Interviewer: The target is an HTH arsR-type domain-containing protein from bacteria: MSAGKFICDCTVVHKEIVDDVKKAMIDMGEYKKLALFFKVFADETRIKILWALDLSEMCVCDICSVLDMTKSAVSHQLALLRREHLVKCRREGKSVYYSLDDEHVKQVFETGLEHIRHF

The starting design is a 73-residue minibinder: GRFARRARRYFRRAKTADEEELDELYSAIEQLIREADEEGTEEEDEELFEAFLEGWDELAEVWAEQEEAAANQ

Computed backbone of the complex, before any changes:
Amino acid sequence: MSAGKFICDCTVVHKEIVDDVKKAMIDMGEYKKLALFFKVFADETRIKILWALDLSEMCVCDICSVLDMTKSAVSHQLALLRREHLVKCRREGKSVYYSLDDEHVKQVFETGLEHIRHF
Amino acid sequence: GRFARRARRYFRRAKTADEEELDELYSAIEQLIREADEEGTEEEDEELFEAFLEGWDELAEVWAEQEEAAANQ
Repeated sequence: MSAGKFICDCTVVHKEIVDDVKKAMIDMGEYKKLALFFKVFADETRIKILWALDLSEMCVCDICSVLDMTKSAVSHQLALLRREHLVKCRREGKSVYYSLDDEHVKQVFETGLEHIRHF
Repeated sequence: GRFARRARRYFRRAKTADEEELDELYSAIEQLIREADEEGTEEEDEELFEAFLEGWDELAEVWAEQEEAAANQ
């Protein structure tokens, strides 16, 4: 006599769907990188800096004036943002200017803003 | 070179600096950039900028590790 197998119905796995999804997963390293990318945006101060740089390229002193922050606080955030490839910098004479690293940073930020303004 | 060596020393000390000391170090780095622009050669200026970028990259790594540790309590 065969034992009942009805316990398996509580854990029914749709094999074809699961197999298809497994084949379409992205590279394992990319999940970590993408999660870290979004974690950078989960900071009010970083969002303010990114928005300001979306409007204009600026040096640290300019950013300090716009956001009413100290140089050390702004520089700390810019270093972390640069490490994560959200901002870049260049030298011009006596000043170092910061800007958004690329258009994707702007797109993510503005899409999120549009979502929260929903309706 | 002379400017880059001074910059690397500032950044090394910044790794363990408190907030007040960091403000002083940032001011010193800004002054160093002005001195290199006014008194240094183009090669010295570029070497300083490379040291500047390397220094911030190293600090960012330290700070990212500290933020991760604080998030884990």

How does it sit on the target?

Designer: All structures and binding effects here are computed rather than measured. On the binder's second helix, D23, Y26 and E30 meet the target around K71 and S72, while D37 and E38 reach its K94 loop. The third helix runs from the target's strands, at R91 and V96, along the target helix bearing A79, R82 and R83.

Interviewer: Does the binder substitution F52L weaken the interaction?

Designer: Yes, it is predicted to. F52, on the third helix, rests against target V96, and the leucine variant has no reliable placement. Its shorter, branched side chain may fit this strand poorly.

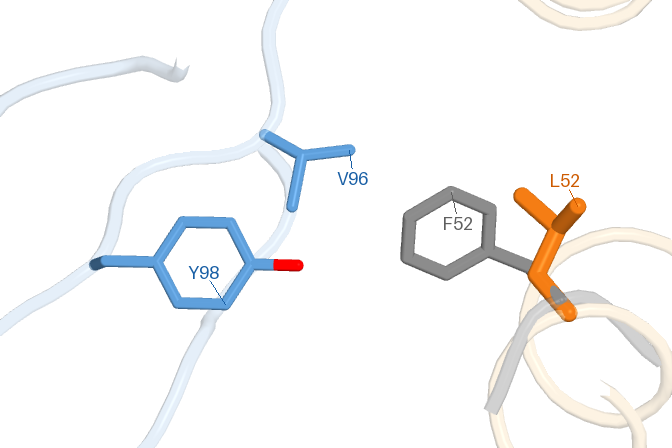
F52L overlaid on the starting pose near target V96 and Y98, with the old side chain gray, the new one orange and target residues blue. Each close-up shows one of several predicted models, with close polar atoms joined by dashes; some don't hold up in repeat predictions, and the text doesn't count them.

Interviewer: Might A60W be expected to bind more poorly?

Designer: Yes, poorer binding is expected. Binder A60 nestles against target A79, L80 and R83. With tryptophan, no convincing complex emerges, probably because the ring needs more room than the helices leave.

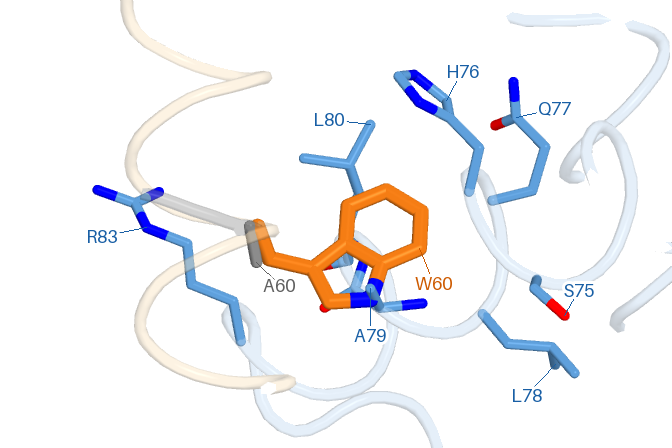
A60W overlaid on the starting pose beside target A79, L80 and R83.

Interviewer: Summarise the binding consequence of F52M.

Designer: Essentially unaltered predicted binding, so F52 stays. Methionine keeps no steady target contact, suggesting that touching V96 is dispensable. Elsewhere, binder D37 gains a salt bridge to target K94, and binder F49 loses contact with target R90.

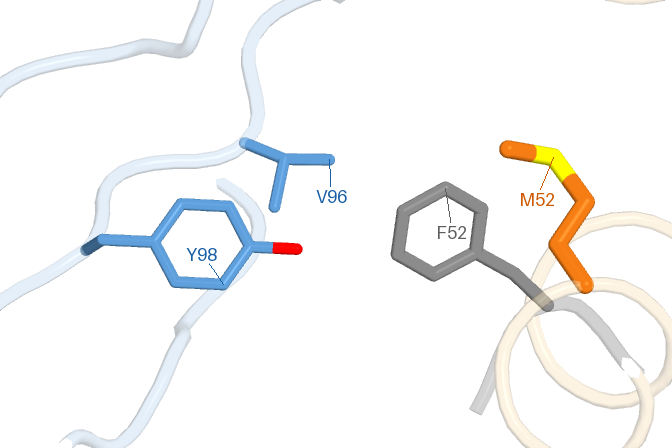
F52M with target V96 and Y98.

Interviewer: Does L53Q weaken the interaction?

Designer: Yes, in the prediction. Binder L53 lies against target R82, and with glutamine the placement becomes uncertain. A polar amide may be a poorer partner for arginine's hydrocarbon stem.

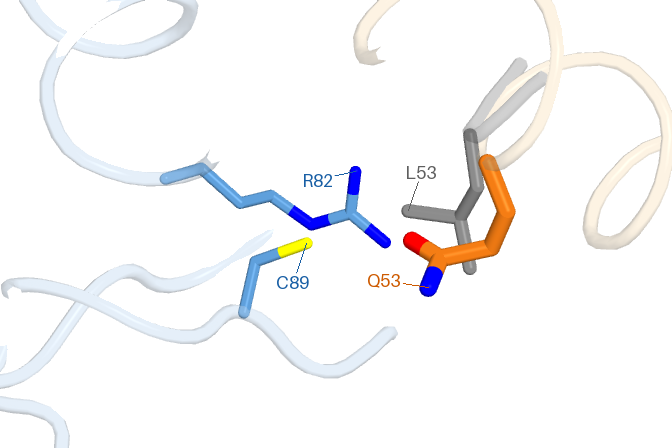
L53Q overlaid on the starting pose near target R82 and C89.

Interviewer: Might D23V bind more poorly?

Designer: Yes, that is expected. Binder D23 hydrogen-bonds to both the side chain and backbone of target S72. Valine's side chain can do neither, which plausibly explains why the variant finds no dependable pose.

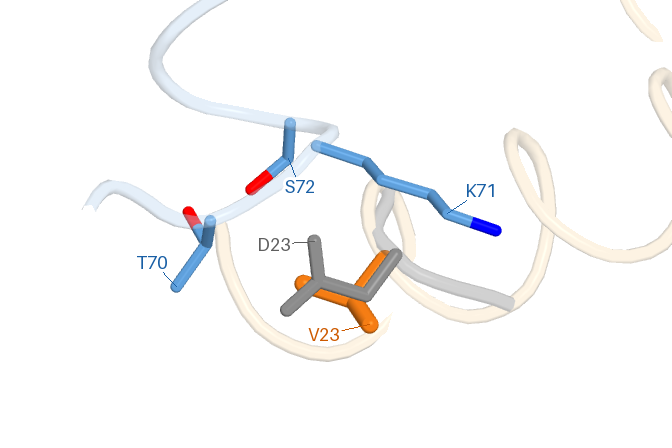
D23V overlaid on the starting pose near target T70, K71 and S72.

Interviewer: Summarise the effect of F49Y.

Designer: Reduced predicted binding. Binder F49 covers target C89, R90, R91 and V96 on the strands. Tyrosine leaves the complex uncertain, perhaps because its hydroxyl is crowded or buried without a partner.

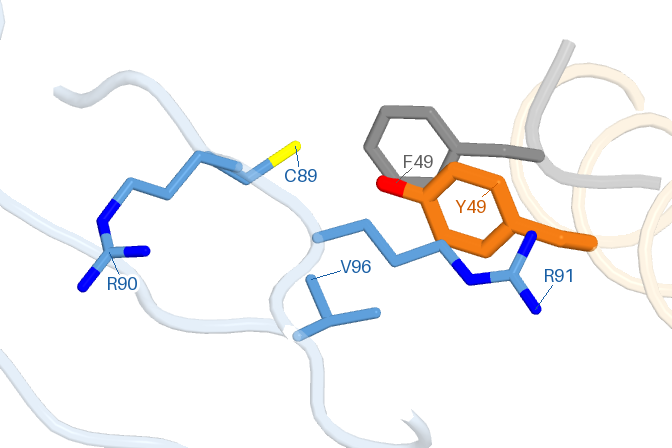
F49Y with target C89, R90, R91 and V96.

Interviewer: Does Y26R weaken the interaction?

Designer: Yes, the modelled interaction weakens. Binder Y26 lies across target K71, S72 and S75, whereas the arginine variant has no clear placement. Losing the ring and bringing positive charge near K71 could both contribute.

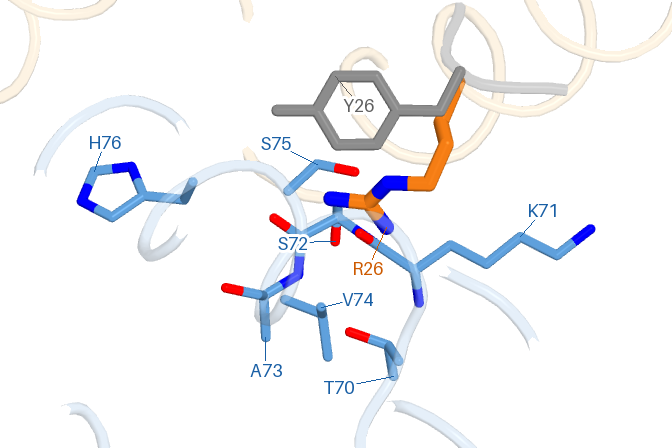
Y26R overlaid on the starting pose beside target K71, S72 and S75.

Interviewer: Might W63T bind more poorly?

Designer: Yes, poorer binding is expected. W63, late in the binder's third helix, leans on target H76 and A79. The threonine variant cannot be placed confidently; threonine is probably too short for that surface, and it also favors helices less.

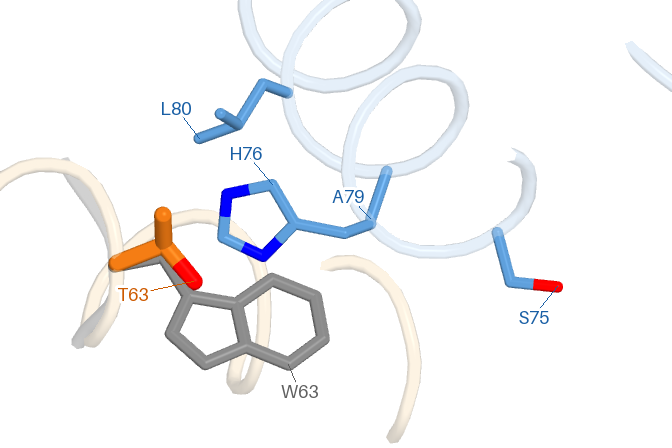
W63T overlaid on the starting pose near target H76 and A79.

Interviewer: What is the binding consequence of E38A?

Designer: Little predicted change. Binder E38 forms a salt bridge with target K94, and alanine makes no lasting contact, so that bridge appears to add little. The starting design remains the running best.

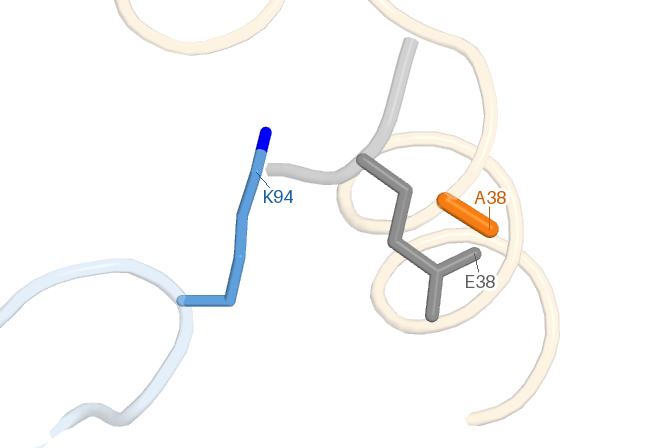
E38A with target K94.

Interviewer: Does A64E weaken the interaction?

Designer: Yes, it is predicted to. Binder A64 touches target R83. Glutamate could in principle pair with that arginine, yet no reliable pose results. The spot may suit a small side chain better.

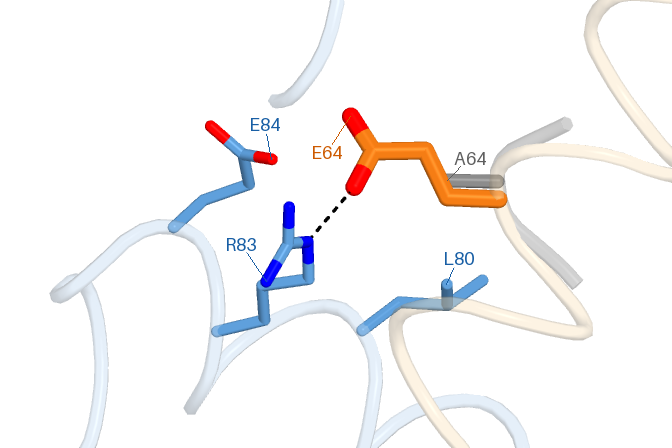
A64E with target L80, R83 and E84.

Interviewer: Might E67D bind more poorly?

Designer: Yes, weaker binding is expected. Binder E67 reaches target R46 for a salt bridge. Aspartate keeps the charge but is one carbon shorter, and the placement becomes doubtful, suggesting that reach matters.

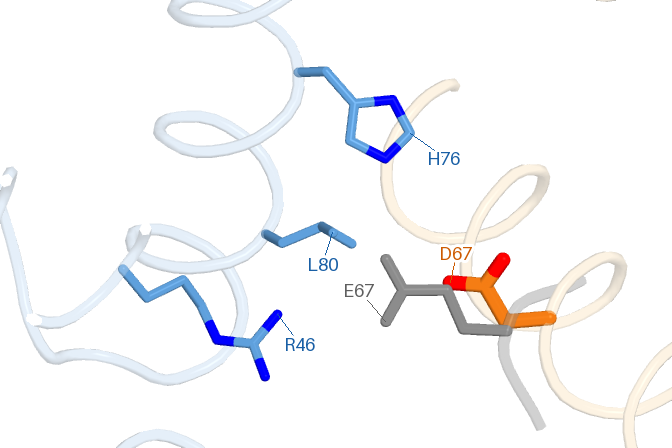
E67D with target R46, H76 and L80.

Interviewer: Summarise the binding consequence of W56M.

Designer: Greatly enhanced predicted binding, making this the running best. Midway along the third helix, tryptophan touches target S75 and A79; methionine touches only A79. On the binder's second helix, L22 now meets target S72, and D23 and S27 gain hydrogen bonds to target K71, the former to its backbone. Binder Y26, L53 and A60 lose contact with target K71, R82 and L80, respectively. A slimmer, flexible side chain may let the second helix settle more favorably.

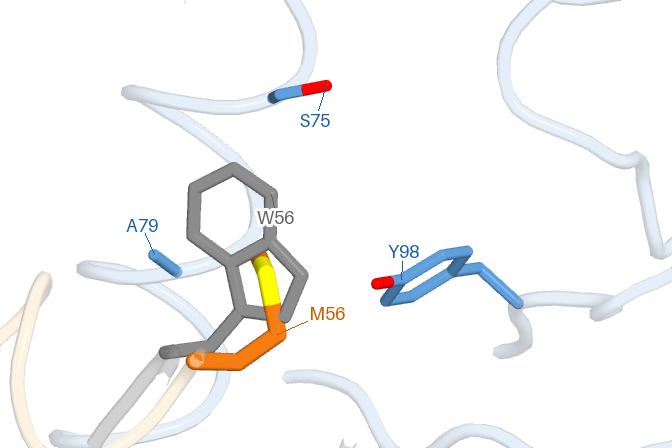
W56M with target S75, A79 and Y98.

Interviewer: With M56 carried forward, does W63F weaken the interaction?

Designer: No, the predicted interaction tightens, and W56M/W63F becomes the running best. Phenylalanine keeps target H76 and A79 and adds L80, so the smaller ring seems to fit this helix better. Binder E30 also gains packing against target K71, while binder A64 parts from target R83 and binder D45 loses a backbone hydrogen bond with target R91.

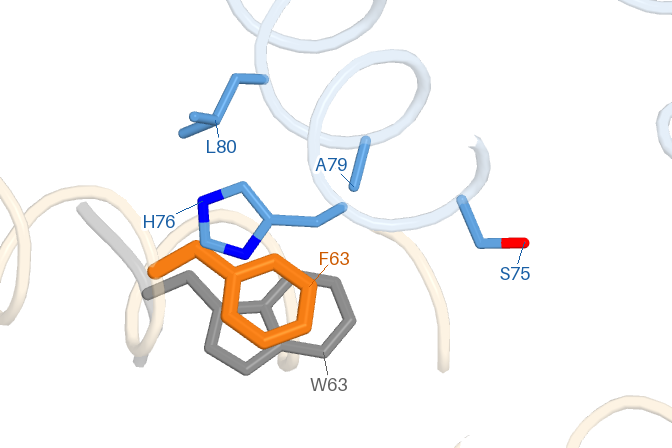
W63F with target H76, A79 and L80.

Interviewer: Might adding D45E give poorer binding?

Designer: No; predicted binding is similar, and the running best stands. Early in the third helix, either acid forms a salt bridge with target R91. Glutamate also rests against R91, but binder I33 loses its packing and backbone hydrogen bond there, perhaps cancelling the gain.

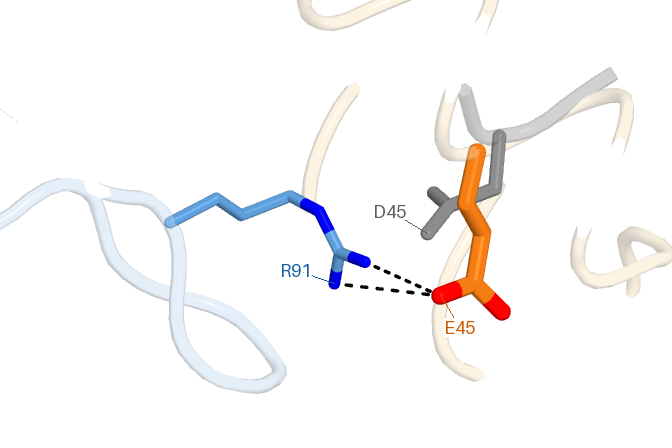
D45E with target R91.

Interviewer: Summarise the effect of D45Q.

Designer: Enhanced predicted binding, so Q45 joins the running best. The salt bridge goes, and glutamine only grazes target R91. Binder I33 loses its backbone hydrogen bond to R91, and binder L22 leaves target S72. These contacts do not explain the improvement.

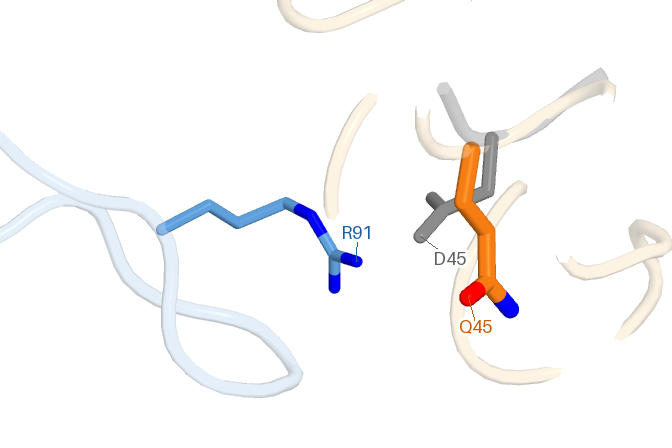
D45Q with target R91.

Interviewer: Does E19R weaken that design's interaction?

Designer: Yes, this step greatly weakens the predicted interaction. E19, on the binder's second helix, has a backbone hydrogen bond with target S72, and the arginine variant has no trustworthy pose. Since arginine retains the backbone atoms, the charge reversal near a positive surface may be responsible.

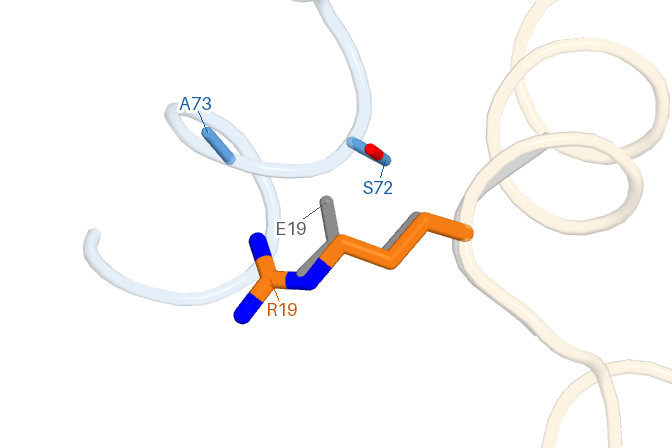
E19R with target S72 and A73.

Interviewer: Might F52Y bind more poorly?

Designer: No; similar binding is expected, and F52 is retained. Tyrosine keeps the contact with target V96 and adds a hydrogen bond to target Y98, which may only repay the cost of taking its hydroxyl out of water.

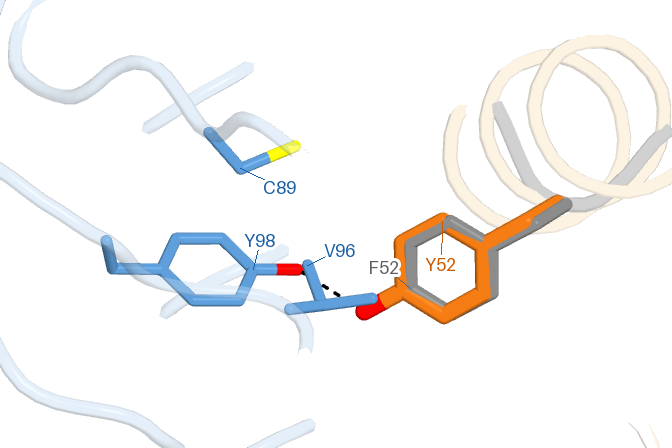
F52Y with target C89, V96 and Y98.

Interviewer: Which design is best overall?

Designer: D45Q/W56M/W63F, which has a confidently modelled interface and is predicted to bind far better than the start: GRFARRARRYFRRAKTADEEELDELYSAIEQLIREADEEGTEEEQEELFEAFLEGMDELAEVFAEQEEAAANQ

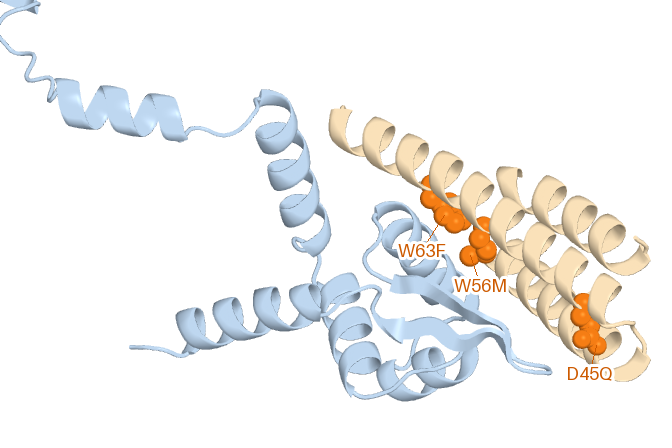
The whole final complex, with the target pale blue, the binder pale orange and the D45Q/W56M/W63F side chains as orange spheres.

Interviewer: What does this target want from a binder?

Designer: The predictions favor closely fitted hydrophobic side chains, bordered by acids. Against the target helix carrying A79, that means flexible methionine at binder position 56, leucine at 53, small alanines at 60 and 64, and phenylalanine at 63. The target's strands favor phenylalanine at 49, while 52 accepts phenylalanine, tyrosine or methionine. Around target K71 and S72, the favored binder residues are E19, D23 and Y26, and target R46 is best met by the longer acid, E67. Not every salt bridge counts: the one at binder position 38 appears optional, and neutral glutamine is preferred at 45.

The predictions argue against tryptophan at 56 or 60, glutamate at 64, leucine at 52, threonine at 63, valine at 23, added polarity at 49 or 53, and arginine at 19 or 26 facing this positively charged surface.